Researcher: The target is a bacterial ester cyclase, with this sequence: MERFTSEFLPTGDPALARKFISPDVVMHFGGGTQQGRDMYLGIVAANMKAFPDLKWTVEDMRAEGDTVAIRYTMTGTHEGPFAGVEATGRAIRAESMAFYRLAHGKIVEERAQLDMLSILQQMGAIPAP

The starting minibinder is: GLDEPVRIVRAAIPIARDARTSPDFEERADALERRYRRYRRENGDPPGALLLFHTFDVVMRYARQLAASN

Modelled complex:
Amino acid sequence: MERFTSEFLPTGDPALARKFISPDVVMHFGGGTQQGRDMYLGIVAANMKAFPDLKWTVEDMRAEGDTVAIRYTMTGTHEGPFAGVEATGRAIRAESMAFYRLAHGKIVEERAQLDMLSILQQMGAIPAP
Amino acid sequence: GLDEPVRIVRAAIPIARDARTSPDFEERADALERRYRRYRRENGDPPGALLLFHTFDVVMRYARQLAASN
């Protein structure tokens, strides 16, 4: 997992995706699911387009058995469409958490959360408290 | 395409911005949620839609909290 976070996440490189991610990976987000390594790459690419300086900082990592849990700080400048919101130019900083299940040295399942409300507030899309 | 989910999320934003003061908040929120549920029934989860669906759920939940806090 350390090489996934240090090598793949900063680049979204398809060659690195083949190394770390199962072709049949299952992704859970927002109460729904999506499947496939090409879908995973498309999501990563879209996020990097929305935030060209996107950075995932590992704050905490725990592993047991075939499962790794990671807490991230996500930072970036909102320079492309994200979540239906056109670029605002605002810097954002949000917490994210993910559970990864591994098989044969590859990610076969990811279950993720992102602090979407905070992101939308920082973009100025919805009111802050 | 994802045009309708984008339009639905964009429509949710002013509902949330106005939630504390809108006399017609419930009518507007209920109508938009019916439009959202109809889209989901007719189209399922097209590629790339999960971010938009999650965003809609977050925005509308927050909007209802703002409206109730008066």

Modeller: All structures and binding effects here are predicted by computation, not measured in a laboratory.

Researcher: The first trial is L50F, in the binder's third helix. Leu50 rests on target strand residues Gly32, Thr33 and Gln34.

Modeller: It is expected to hurt. Phenylalanine keeps Gln34 but trades Gly32 and Thr33 for the target's Met27, Phe29 and Ile43. The ring may fit along the strand less well than leucine. The starting design remains the template, the best so far.

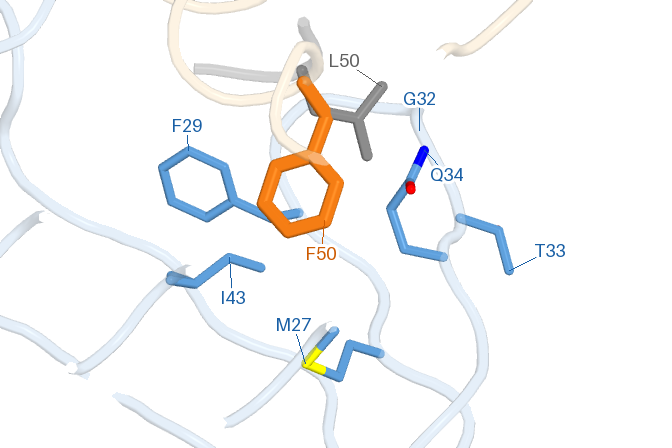
L50F beside target Phe29, Gly32, Thr33 and Gln34, with the old side chain gray, the new one orange and target residues blue. The close-ups each come from a single predicted structure, whose polar contacts are dashed; only those that persist from model to model count as bonds in the text.

Researcher: What about V58W? Val58, in the same helix, packs against the target's Met116 and Leu117.

Modeller: The predicted effect is strongly negative, and no reliable binding arrangement emerges. Tryptophan is probably too bulky where the binder and target helices meet, so valine stays.

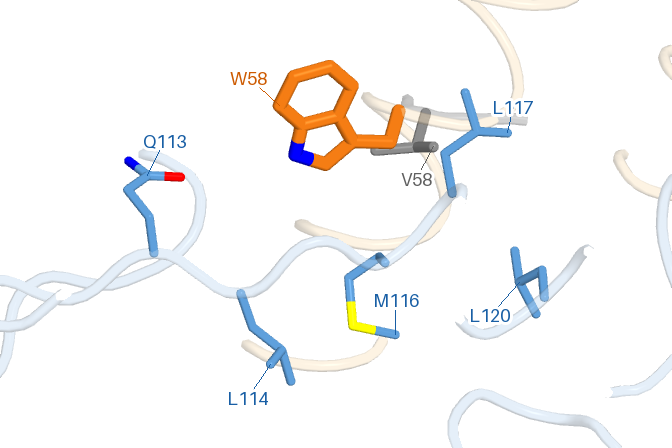
V58W with target Met116, Leu117 and Leu120.

Researcher: And R17Y/A31S? Arg17, in the first helix, hydrogen-bonds to the target backbone at Gly124 and Ala125. Ala31, in the second, has no lasting target contact.

Modeller: The pair is predicted to be beneficial and enters the template. Tyr17 hydrogen-bonds to the backbone of Gly124 and Ile126 and lies along that target loop through Pro127, which binder Leu66 now touches too. Ser31 makes no lasting contact. A ring covering the nonpolar loop is a plausible explanation, but neither replacement is tested alone.

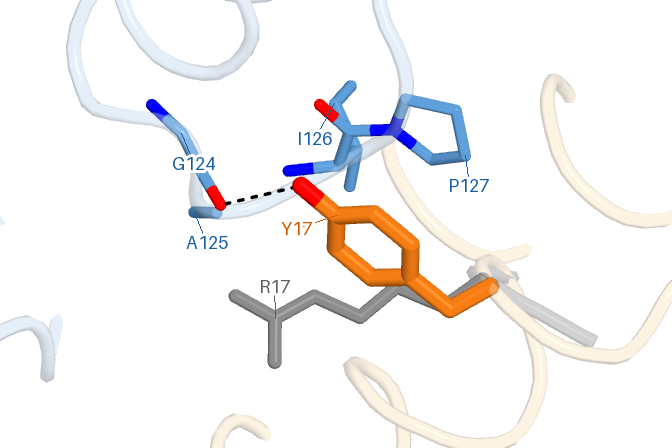
R17Y with target Gly124, Ala125, Ile126 and Pro127.

Researcher: Next is I13Y. Ile13, in the first helix, touches the target's Ala125.

Modeller: This is computed to be favorable, so the template takes Tyr13. It packs against target Val85, Leu120, Ala125 and Ile126 and hydrogen-bonds to the backbone of Ala83. Bridging the two target loops apparently outweighs binder Leu51 losing touch with Phe29 and Ala83.

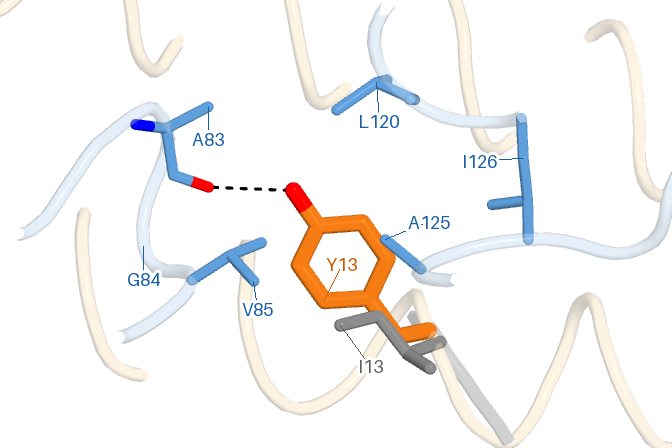
I13Y among target Ala83, Val85, Leu120, Ala125 and Ile126.

Researcher: How does Y62D fare? Tyr62, in the third helix, contacts target Leu117, Ile126 and Pro127, and hydrogen-bonds to Gln121 and the Pro127 backbone.

Modeller: It is expected to hurt badly, leaving no dependable model of the complex. Aspartate is likely too short to reach the same hydrogen-bond partners, and it brings charge to a largely nonpolar site. Tyrosine stays.

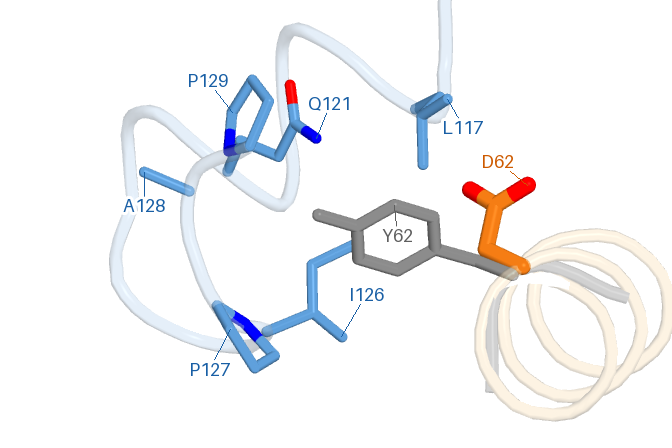
Y62D laid onto the earlier design's pose, with target Leu117, Gln121, Ile126 and Pro127.

Researcher: What of L51P? Leu51, early in the third helix, sits against the target's Phe82 and Met116.

Modeller: The predicted effect is negative, and the template keeps leucine. Proline leaves both partners and only grazes target Gln34. The lost hydrophobic packing probably matters, and proline may also disturb the helix.

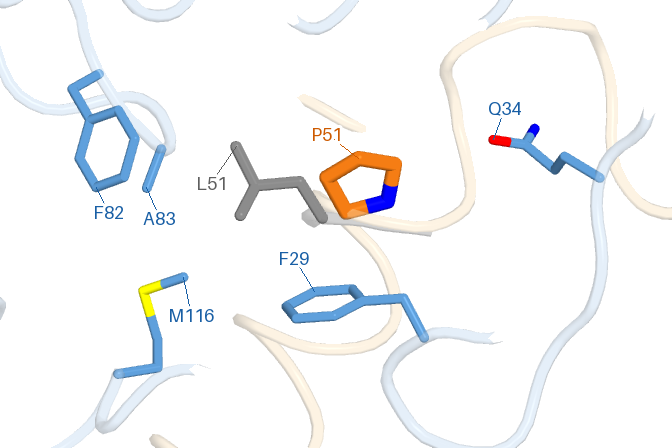
L51P with target Gln34, Phe82 and Met116.

Researcher: Consider L50F/L51F, replacing the leucine on the target's Gly32 to Gln34 strand and the one against Phe82 and Met116.

Modeller: The pair is computed to be unfavorable and is dropped. Both rings keep the old contacts, with Phe50 adding target Met27, Phe29 and Ile43, and Phe51 adding Phe29 and Ala83. However, binder Thr55 loses Leu120 and Val58 loses Met116, so the bulk may unseat the helix farther along. L50F alone is already predicted to hurt, leaving Phe51's share unclear.

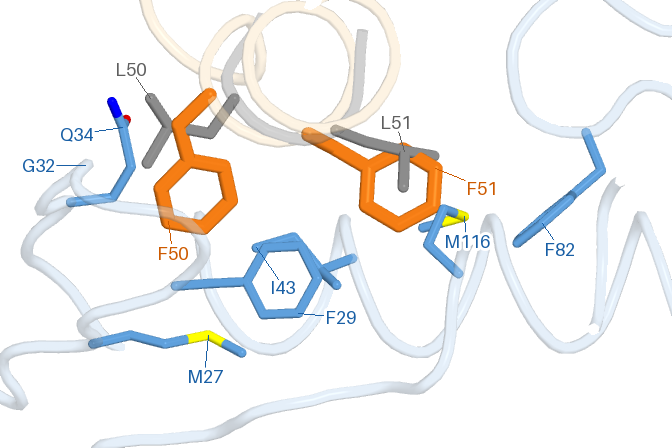
L50F/L51F with target Phe29, Gln34, Ile43, Phe82 and Met116.

Researcher: And Y62F? Tyr62 combines packing on target Leu117, Ile126 and Pro127 with hydrogen bonds to Gln121 and the Pro127 backbone.

Modeller: It is predicted to be highly deleterious, with no trustworthy placement of the binder. Phenylalanine lacks only the hydroxyl, which suggests that this group's hydrogen bonds are central and a ring alone is insufficient. The template keeps Tyr62.

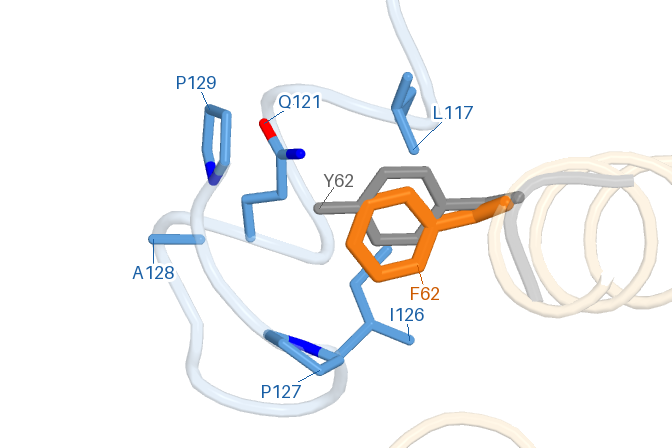
Y62F laid onto the earlier design's pose, with target Leu117, Gln121, Ile126 and Pro127.

Researcher: What happens with A16N? Ala16, in the first helix, just brushes the target's Ile126 and Pro127.

Modeller: It is computed to be very unfavorable, and the binder's position becomes uncertain. Alanine's light contact may conceal a tight space that cannot take a larger, polar side chain. Alanine stays.

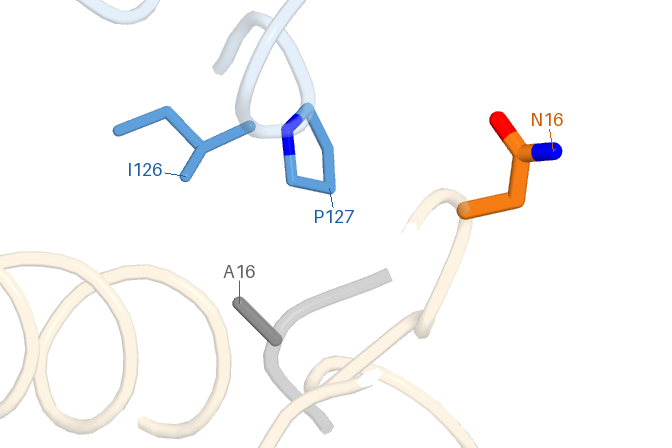
A16N laid onto the earlier design's pose, with target Ile126 and Pro127.

Researcher: Then L52F. Leu52, in the third helix, touches the target's Ala83.

Modeller: That is predicted to be neutral, so the template is unchanged. Phenylalanine also rests on Ala83, and binder Leu51 regains contact there. The extra bulk seems to find no additional partner.

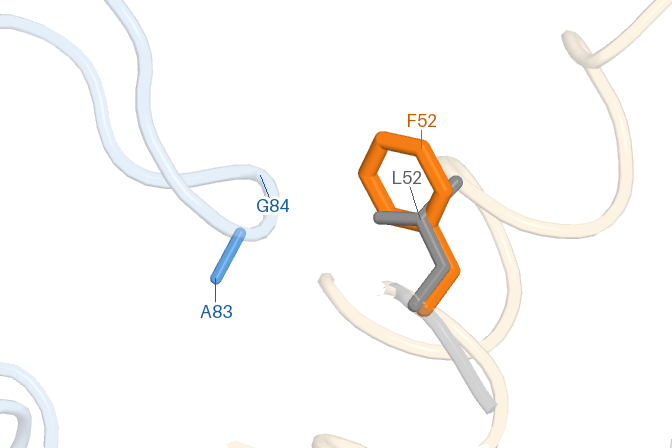
L52F beside target Ala83 and Gly84.

Researcher: What about L52Y, replacing that same leucine against target Ala83?

Modeller: It is expected to make little difference, and Leu52 stays. The contacts match those with phenylalanine, including binder Leu51 reaching Ala83. The hydroxyl gains no hydrogen bond to the target, consistent with a tolerant position at the interface's edge.

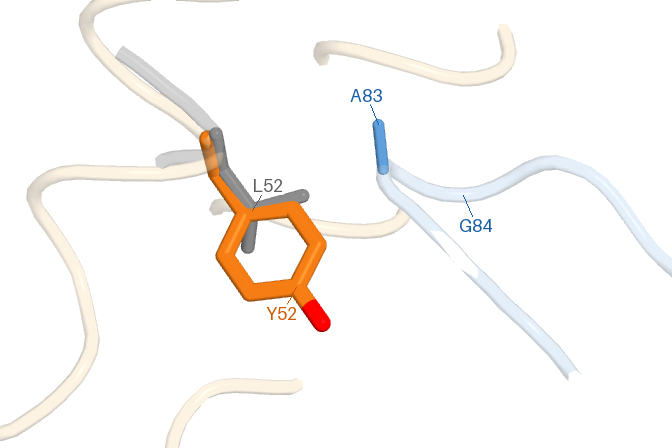
L52Y beside target Ala83 and Gly84.

Researcher: How about Q65R? Gln65, late in the third helix, has no persistent target contact.

Modeller: It is expected to help, and Arg65 joins the template. Arginine only skims the target's Leu117, so the contacts do not explain the gain.

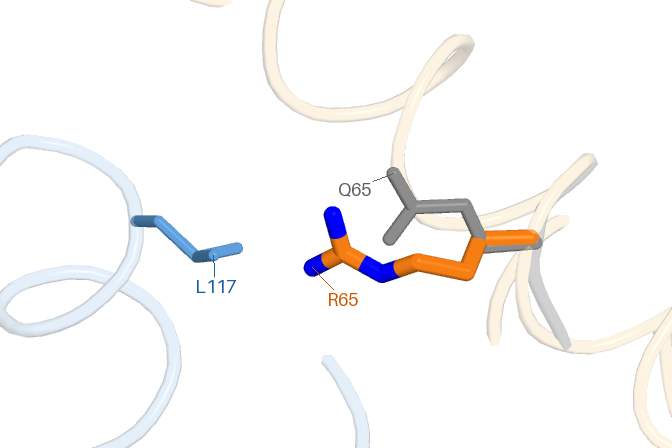
Q65R near target Leu117.

Researcher: Now L50G, replacing the leucine that lies on target Gly32, Thr33 and Gln34.

Modeller: The predicted effect is negative and large. Glycine makes only faint contact with target Gly31 and Gln34, and binder His54 loses Phe29, although Leu51 picks up Ala83. With phenylalanine also predicted to hurt, this site seems to suit a medium-sized nonpolar side chain. Leucine stays.

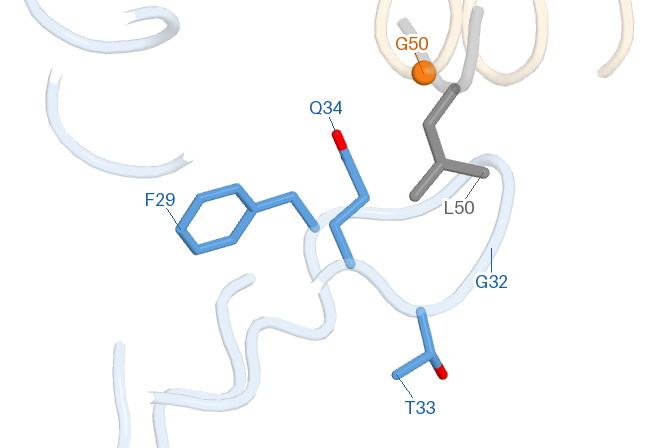
L50G with target Phe29, Gly32, Thr33 and Gln34.

Researcher: And L66Y? Leu66, near the end of the third helix, leans on the target's Pro127.

Modeller: It is predicted to be deleterious and is not carried forward. Tyr66 holds no stable target contact, and binder Tyr62 loses its hydrogen bond to Gln121. The larger side chain may unsettle that neighboring anchor.

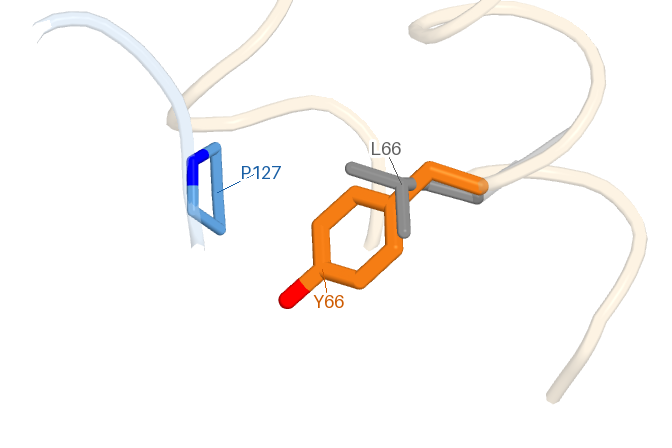
L66Y near target Pro127.

Researcher: What about L52V/V59I? Both sit in the third helix, Leu52 against target Ala83 and Val59 against Ile126.

Modeller: Together they are expected to hurt considerably, so the template takes neither. Val52 loses contact with the target, and Ile59 switches from Ile126 to Leu120. The backbones of binder Pro46 and Gly48 gain hydrogen bonds to target Gln34, evidently without compensating. The helix may sit differently, but the two replacements' effects cannot be separated.

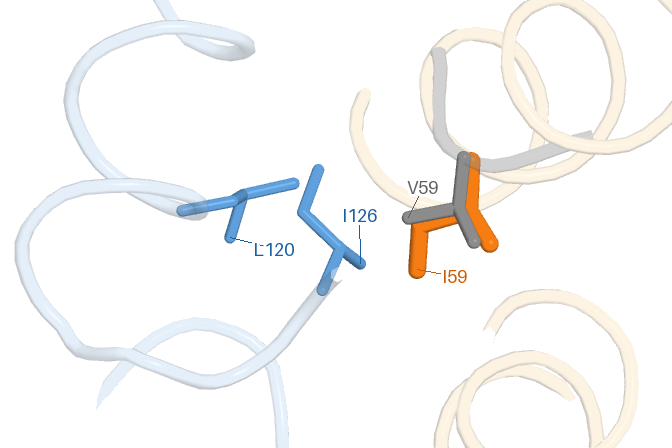
V59I with target Leu120 and Ile126.

Researcher: And Y13Q/R65E? Tyr13 hydrogen-bonds to the target's Ala83 backbone and packs against Val85, Leu120, Ala125 and Ile126, while Arg65 lightly touches Leu117.

Modeller: The pair is computed to be strongly unfavorable and is set aside. The binder adopts a different pose, with neither new residue in sustained contact with the target. Losing the bridging tyrosine could explain this, though the charge reversal at position 65 may contribute.

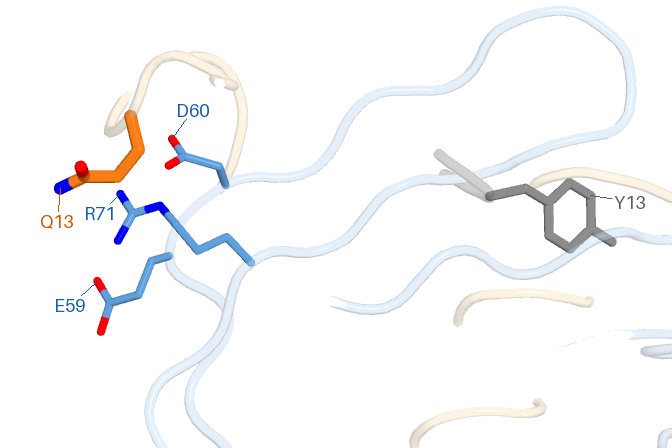
Y13Q with the old binder laid onto the new pose, showing target Glu59, Asp60 and Arg71.

Researcher: Which design is best overall?

Modeller: The template carrying I13Y/R17Y/A31S/Q65R, which is predicted to be far better than the start and has a confidently modelled interface. Its sequence is: GLDEPVRIVRAAYPIAYDARTSPDFEERADSLERRYRRYRRENGDPPGALLLFHTFDVVMRYARRLAASN

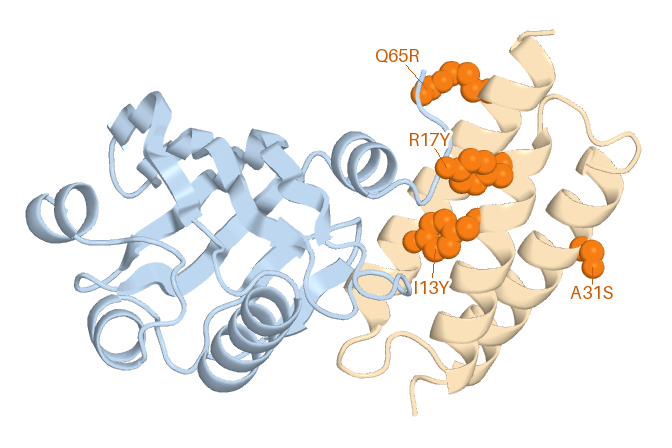
The whole final complex, with the target pale blue, the binder pale orange and side chains that differ from the start as orange spheres.

Researcher: What does this target want from a binder?

Modeller: The predictions favor a mostly nonpolar face secured by hydrogen bonds, largely to the target's loop backbones. In the binder's first helix, they favor Tyr13 bridging the loops around target Ala83 and Ala125, a small residue at 16, and Tyr17, introduced together with Ser31, along Gly124 to Pro127. Binder Arg10 adds a hydrogen bond to the Gly84 backbone.

In the third helix, they favor Tyr62 with its hydroxyl, leucines at 50, 51 and 66, and compact valine at 58. Binder His54, Thr55 and Val59 complete the packing against target Phe29, Met116, Leu120 and Ile126. Position 52 tolerates aromatic rings without gain, and arginine is preferred to glutamine at 65 for unclear reasons.

The predictions argue against large rings at 50, 58 or 66, glycine at 50, proline at 51, asparagine at 16, and aspartate or phenylalanine at 62. Extra contacts in one place appear to be of little use when the packing elsewhere loosens.